# Fitting a nanobody to 5-formyltetrahydrofolate cyclo-ligase

The surface this nanobody covers on 5-formyltetrahydrofolate cyclo-ligase from Sutterellaceae runs from a positively charged helix, bearing Lys4, Arg7 and Lys8, across loops around Gln52 and Phe99, to a largely hydrophobic region containing Val78, Met83, Tyr131 and Trp135.

Target sequence: MDKKLLRKELLAVRQEIAATRPEAAKELARNIVGWLEANPQFSSVGLYYPIQSEPDLMEALGAWQSEKPGRMLALPVVMKGKMGYYQWTPGVEMVESGFHIMVPKEKIPVVPQVLLAPCIGFSDIGCRLGYGAGWFDRTLPTIKPAPVTVAVSYEACNATGRLEAEPHDILLQWIATERDVRPAAKL

Starting nanobody: QVKLQQSGGGLVQPGGSLRLSCAASESIDIIYYMGWYRQAPGNQRELVATINSDGSTKYADSVKGRFTISRDNAKNTVYLQMNNLEPGDTAVYYCNLARRVDHPYYEEYWGQGTQVTVSS

All structures here are predicted, and the binding outcomes are computed from them rather than measured. Numbering is sequential along each chain and follows no antibody scheme. Each round swaps residues in the parent, the best nanobody so far, and the partners they touch belong to the target.

## Round 1

The nanobody's Tyr33, in CDR1, rests on target Phe99, while Ser53, in CDR2, grazes Gln52. Is a variant with tyrosine 33 to phenylalanine and serine 53 to arginine a poorer binder than the parent?

Yes, it is predicted to be far poorer, and it has no reliable placement on the target. The lost hydroxyl or the bulky new positive charge could be responsible.

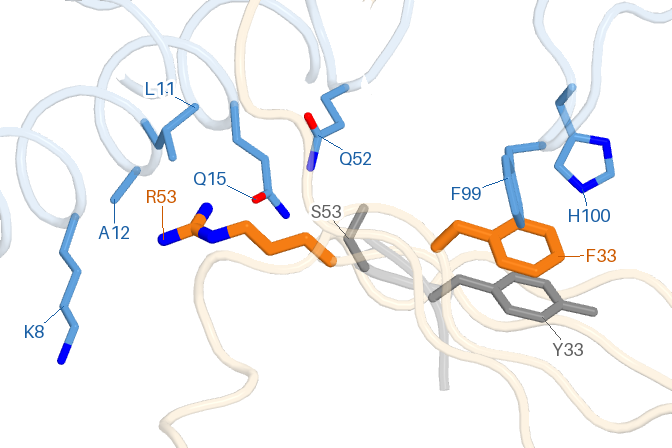
Tyrosine 33 to phenylalanine and serine 53 to arginine near Gln52 and Phe99, with old side chains gray, new ones orange and target residues blue. In every panel, a dashed line is a polar contact in that particular model; the discussion ignores those that don't recur across predictions.

## Round 2

In CDR1, Ile30 lies against target Leu11 and Tyr131, and Ile31 brushes Gln52. Would isoleucine 30 to asparagine and isoleucine 31 to serine strengthen the nanobody's grip?

No, the predicted grip is far weaker, with no trustworthy pose. Small polar side chains probably cover the hydrophobic Leu11 and Tyr131 patch poorly.

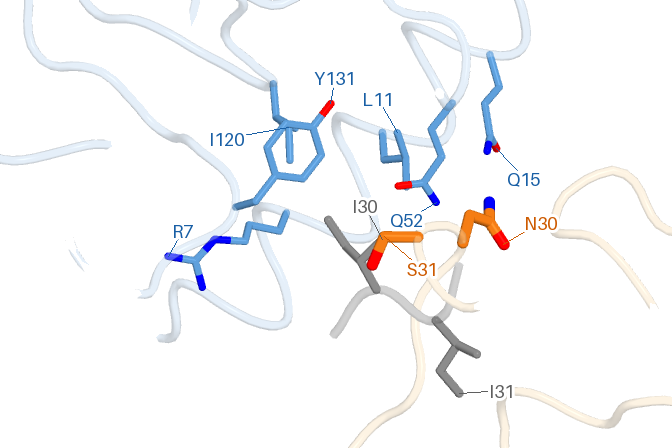
Isoleucine 30 to asparagine and isoleucine 31 to serine, laid onto the parent's pose near target Leu11, Gln52 and Tyr131.

## Round 3

The nanobody's Ile31 only skims target Gln52, and its Asn52 has no steady partner. Arg100, in CDR3, touches Ile51 and Tyr131 and forms a salt bridge with Glu54. How would isoleucine 31 to proline, asparagine 52 to glutamate and arginine 100 to leucine change engagement?

They strengthen predicted engagement, and all three are carried forward. The pose shifts: Pro31 meets target Leu11, Gln52 and Tyr131, Glu52 reaches Gln52, and Leu100 sits among Ile51, Phe99 and Tyr131. Proline may stiffen CDR1 and leucine may suit its nonpolar surroundings, but no swap can be credited alone.

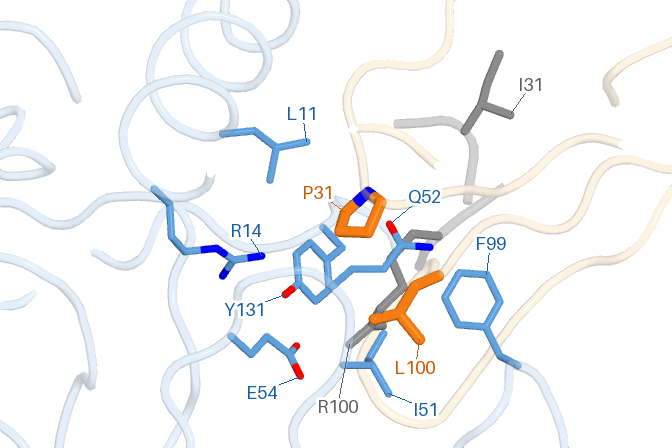
Arginine 100 to leucine and isoleucine 31 to proline among target Leu11, Ile51, Phe99 and Tyr131.

## Round 4

In CDR3, Leu100 contacts target Ile51, Phe99 and Tyr131. His103 nestles against Tyr48, Ile101 and Tyr131, hydrogen bonding to Glu54 and the Tyr49 backbone. Briefly, what do leucine 100 to valine and histidine 103 to isoleucine do to binding?

They severely impair predicted binding, leaving the pose uncertain. Valine has less reach and isoleucine cannot make histidine's side-chain hydrogen bonds, and either could matter.

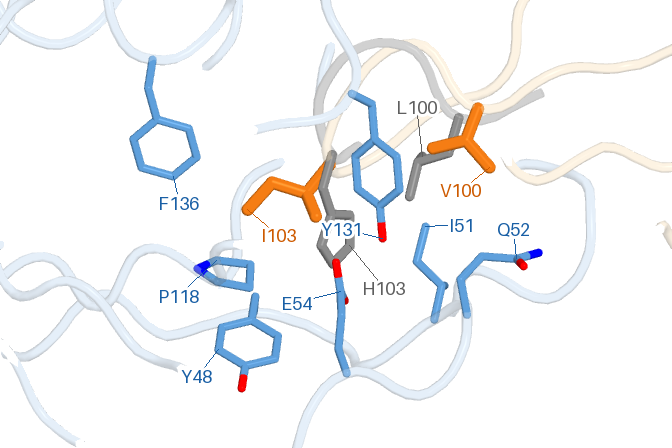
Leucine 100 to valine and histidine 103 to isoleucine near target Tyr48, Ile51, Glu54 and Tyr131.

## Round 5

Pro104, in CDR3, fits against target Pro76, Val78 and Met83. Is the proline 104 to methionine variant a poorer binder than the parent?

Yes, it is computed to be much poorer, and no convincing complex emerges. Methionine is also hydrophobic, so proline's compact shape or its restraint on the loop is probably what counts.

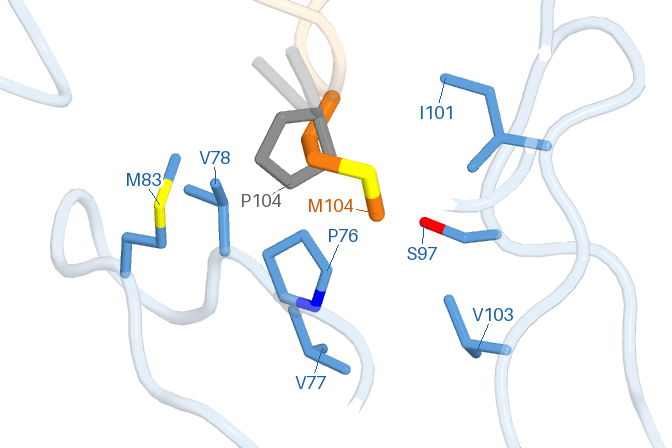
Proline 104 to methionine beside target Pro76, Val78 and Met83.

## Round 6

The nanobody's Asp102 pairs with target Arg128 and touches Trp135 and Phe136, hydrogen bonding to their backbone. His103 bonds to Tyr49 and Glu54, and Pro104 meets Pro76, Val78 and Met83. Would aspartate 102 to tryptophan, histidine 103 to valine and proline 104 to valine tighten the grip?

No, the modelled grip weakens drastically, and the new contacts cannot be assigned. Added bulk, lost hydrogen bonds and a looser CDR3 are all plausible causes.

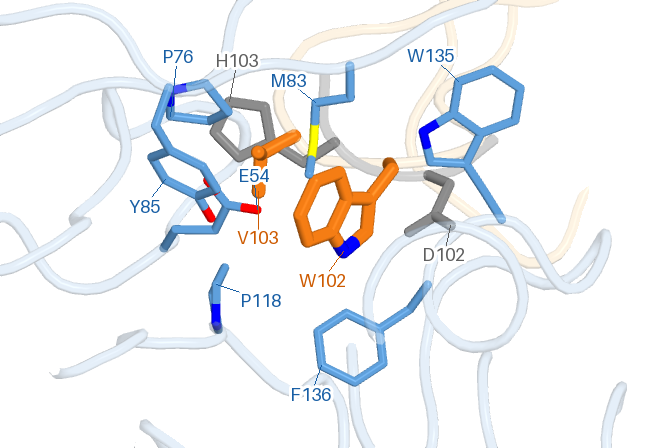
Aspartate 102 to tryptophan and histidine 103 to valine near target Glu54, Met83, Trp135 and Phe136.

## Round 7

Asp29, in CDR1, lies along target Lys4, Arg7 and Lys8, with a salt bridge to Arg7. Ser53 hydrogen bonds to Gln52, and Asp102 engages Arg128, Trp135 and Phe136. How would aspartate 29 to valine, serine 53 to alanine and aspartate 102 to tyrosine change engagement?

They greatly weaken predicted engagement, and no dependable pose results. Removing the negative charge beside the basic helix may hurt, as may a large ring at position 102.

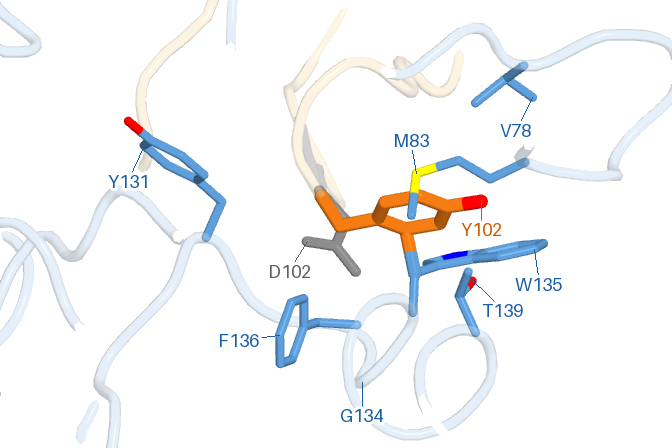
Aspartate 102 to tyrosine near target Tyr131, Trp135 and Phe136.

## Round 8

The nanobody's Tyr33 leans on target Phe99 and His100, and its Glu52 on target Gln52. In short, what do tyrosine 33 to tryptophan and glutamate 52 to leucine mean for binding?

They impair computed binding. Trp33 adds target Ile51 and Leu52 still touches Gln52, but Ser27 loses its backbone hydrogen bond to Lys4, and Leu100 leaves Phe99. The larger ring may nudge the nanobody out of its fit.

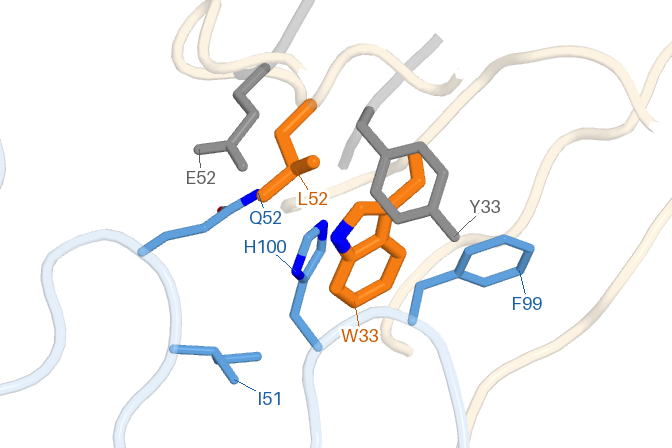
Tyrosine 33 to tryptophan and glutamate 52 to leucine beside target Ile51, Gln52, Phe99 and His100.

## Round 9

Ala98, at the start of CDR3, touches target Phe99. Is the alanine 98 to glutamate variant a poorer binder than the parent?

No, it is predicted to be a better binder, and it becomes the parent. Glu98 still touches target Phe99, Pro31 now reaches that ring too, and Asp29 gains a salt bridge with Lys4. Glutamate makes no salt bridge itself, so it may help indirectly by settling the loops.

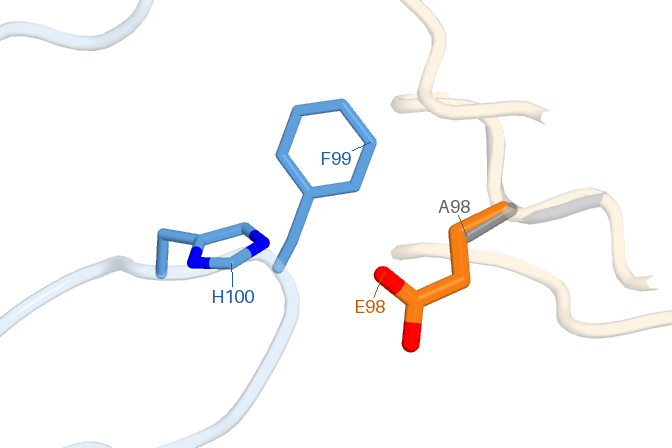
Alanine 98 to glutamate beside target Phe99 and His100.

## Round 10

Pro31, in CDR1, sits among target Leu11, Phe99 and Tyr131. Would proline 31 to serine strengthen the grip?

No, it weakens the predicted grip. Ser31 keeps only Tyr131, and although Ile30 gains Arg7 and Leu11, both Ser27 and Asp29 let go of target Lys4. Serine probably lacks the nonpolar surface and rigidity that position this loop.

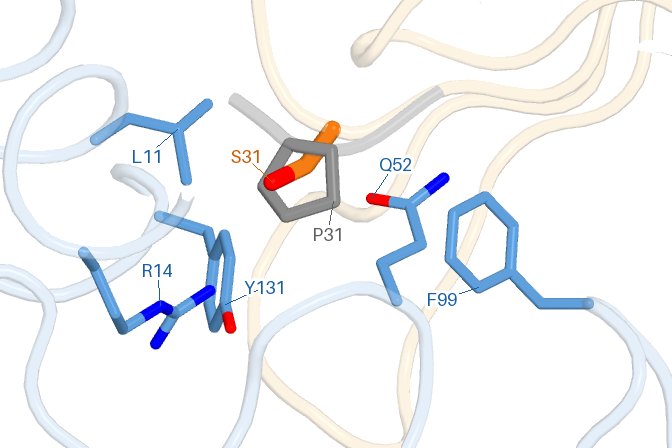
Proline 31 to serine near target Leu11, Phe99 and Tyr131.

## Round 11

The nanobody's Ile30 rests on target Tyr131. How would isoleucine 30 to tyrosine change engagement?

It weakens modelled engagement. Tyr30 merely grazes target Lys8, Leu11 and Tyr131, while Asp29 loses its salt bridge to Arg7 and Ser27 its bond to Lys4. The ring seems to fit poorly, disturbing CDR1 along the helix.

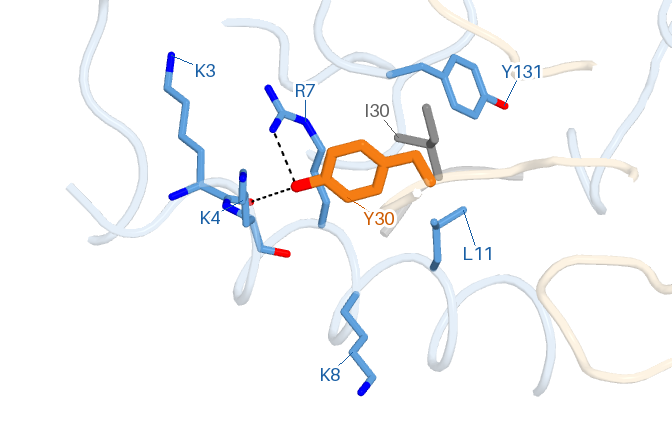
Isoleucine 30 to tyrosine near target Arg7, Lys8, Leu11 and Tyr131.

## Round 12

In this parent, Pro104 contacts target Pro76 and Met83. Briefly, how does proline 104 to tryptophan affect binding?

It sharply impairs predicted binding, and the variant cannot be placed with confidence. As with methionine, a larger side chain and a freer backbone apparently do not suit this spot.

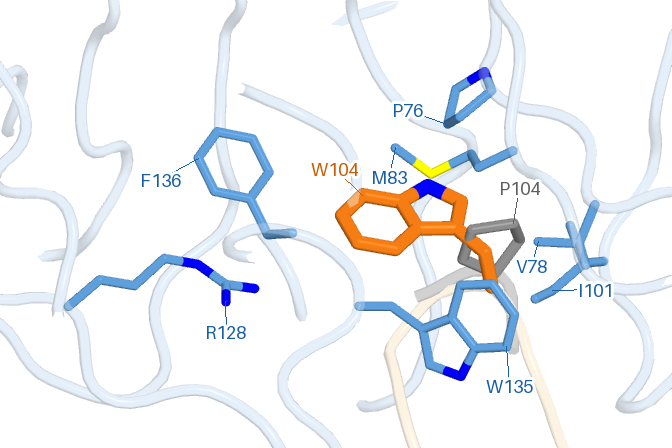
Proline 104 to tryptophan among target Pro76, Val78, Met83 and Trp135.

## Round 13

Tyr106, in CDR3, covers target Gly98 and Phe99. Is the tyrosine 106 to proline variant a poorer binder than the parent?

Yes, it is expected to be far poorer. Pro106 touches the same residues, though His103 loses target Ile101 and Asp29 its salt bridge with Lys4. These changes hardly explain so large a drop, and proline may be straining the loop.

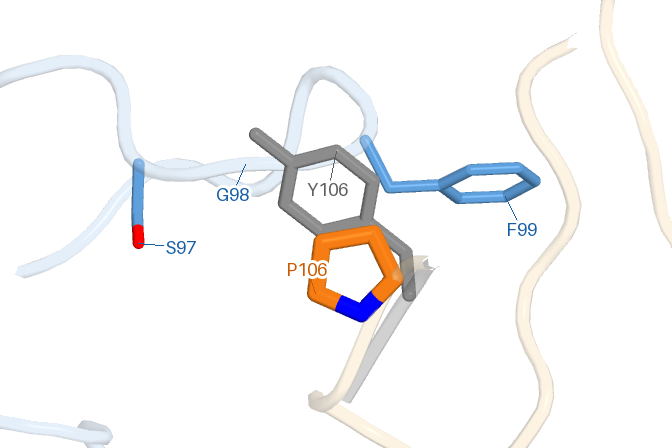
Tyrosine 106 to proline beside target Ser97, Gly98 and Phe99.

## Round 14

The nanobody's Asp29 forms salt bridges with target Lys4 and Arg7, while Asp102 pairs with Arg128 and bonds to the backbone of Trp135 and Phe136. Would aspartate 29 to glutamine and aspartate 102 to methionine firm up the grip?

No, the computed grip is much weaker, with no credible pose. Neutral glutamine cannot form salt bridges and methionine may crowd its site, but their effects cannot be separated.

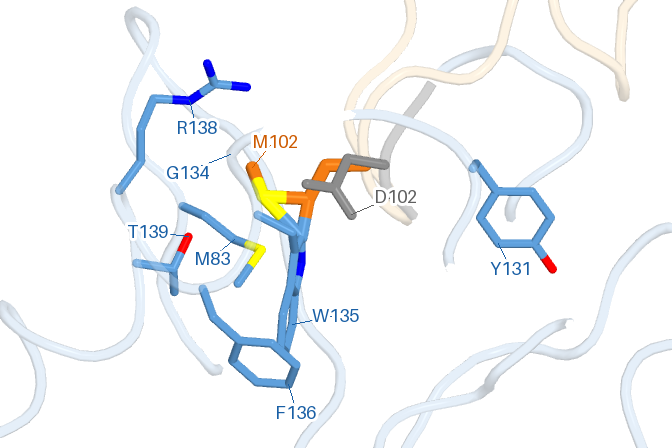
Aspartate 102 to methionine near target Tyr131, Trp135 and Phe136.

## Round 15

The nanobody's Pro31 contacts target Leu11, Phe99 and Tyr131, and Asp54, in CDR2, touches Gln15. How would proline 31 to isoleucine and aspartate 54 to histidine alter engagement?

They weaken predicted engagement greatly. Ile31 keeps proline's partners and adds Gln52, and His54 hydrogen bonds to Gln15, yet Ser27 and Asp29 lose target Lys4. A rearranged CDR1 may cost more than those local gains return.

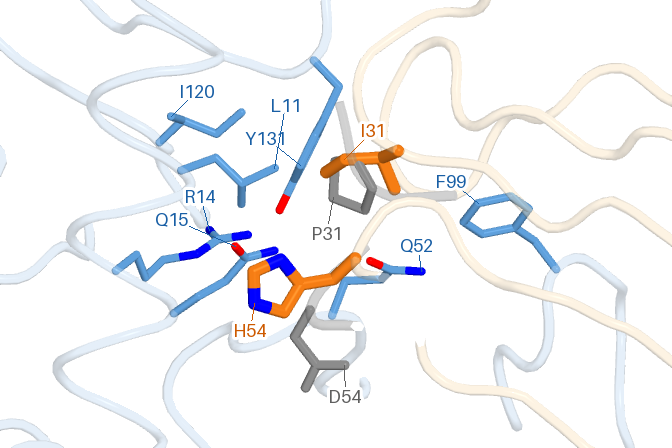
Proline 31 to isoleucine and aspartate 54 to histidine near target Leu11, Gln15, Phe99 and Tyr131.

## Round 16

In CDR1, Asp29 pairs with target Lys4 and Arg7, and Pro31 tucks against Leu11, Phe99 and Tyr131. In brief, what do aspartate 29 to phenylalanine and proline 31 to tyrosine do to binding?

They badly impair modelled binding, leaving no reliable complex. The aromatic rings probably add too much bulk while removing useful charge and stiffness.

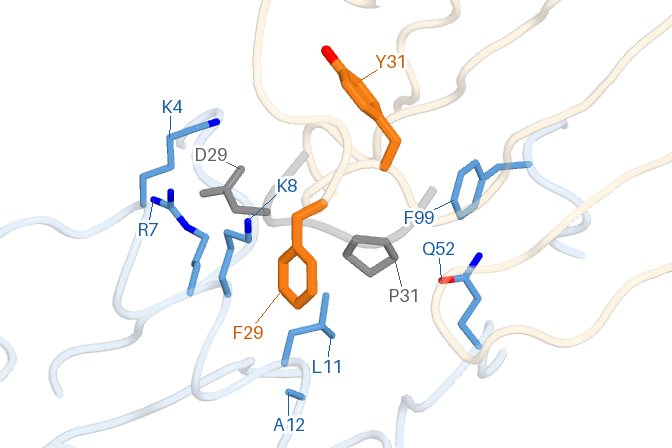
Aspartate 29 to phenylalanine and proline 31 to tyrosine, laid onto the parent's pose near target Lys4, Arg7 and Leu11.

## Round 17

The backbone of the nanobody's Tyr32 hydrogen bonds to target Gln52. Tyr105 lies against Val78, Met83 and Trp135, bonding to the Met83 backbone. Is a variant with tyrosine 32 to leucine and tyrosine 105 to tryptophan a poorer binder?

Yes, it is predicted to be far poorer. Trp105 spreads onto target Gly81 and Lys82 but lacks the hydrogen bond, Leu32 only brushes Gln52 and Phe99, and Ser27 and Asp29 release Lys4. Either swap could be displacing the nanobody.

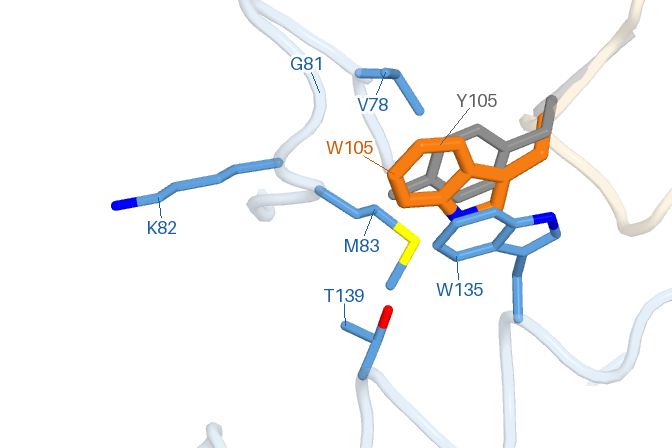
Tyrosine 105 to tryptophan beside target Val78, Gly81, Lys82, Met83 and Trp135.

## Round 18

In CDR3, Asp102 holds target Arg128 and the backbone of Trp135 and Phe136, while Tyr105 meets Val78, Met83 and Trp135. Would aspartate 102 to glycine and tyrosine 105 to valine strengthen the grip?

Yes, they strengthen predicted binding, and both are kept. Gly102 just skims target Met83, Tyr131 and Trp135, and Val105 rests on Trp135. The sparser contacts do not explain the gain. Smaller residues may relieve crowding, or glycine may avoid the cost of burying a charge.

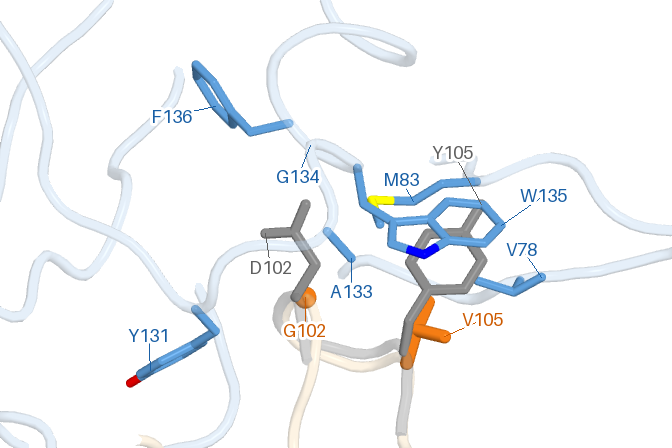
Aspartate 102 to glycine and tyrosine 105 to valine near target Met83, Tyr131 and Trp135.

## What does this target want from a binder?

The best design comes from round 18: QVKLQQSGGGLVQPGGSLRLSCAASESIDIPYYMGWYRQAPGNQRELVATIESDGSTKYADSVKGRFTISRDNAKNTVYLQMNNLEPGDTAVYYCNLERLVGHPVYEEYWGQGTQVTVSS

It carries Pro31, Glu52, Glu98, Leu100, Gly102 and Val105. It is predicted to bind far better than the starting nanobody, with moderate confidence in the modelled interface.

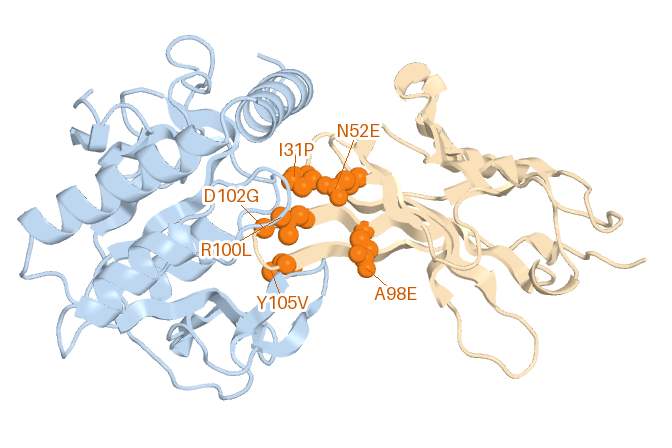
The whole final complex, with the target pale blue, the nanobody pale orange and side chains that differ from the start as orange spheres.

Along the target's basic helix and neighboring Tyr131, the predictions favor a CDR1 with acidic Asp29, aliphatic Ile30 and rigid Pro31. Around target Phe99, they favor the nanobody's aromatic Tyr33 and Tyr106, nonpolar Leu100, and Glu98, the only improvement tested alone. Polar CDR2 residues meet target Gln52 and Gln15. In CDR3, they favor His103 hydrogen bonding to target Tyr49 and Glu54, compact Pro104 against Pro76 and Met83, and the small pair Gly102 and Val105 near Trp135.

They argue against replacing either proline, putting tyrosine at position 30 or putting proline at 106. Variants that neutralize Asp29 or enlarge positions 33, 102 or 105 also fare worse, though always alongside other swaps. On this surface, the predictions appear to reward a compact fit more than added contact.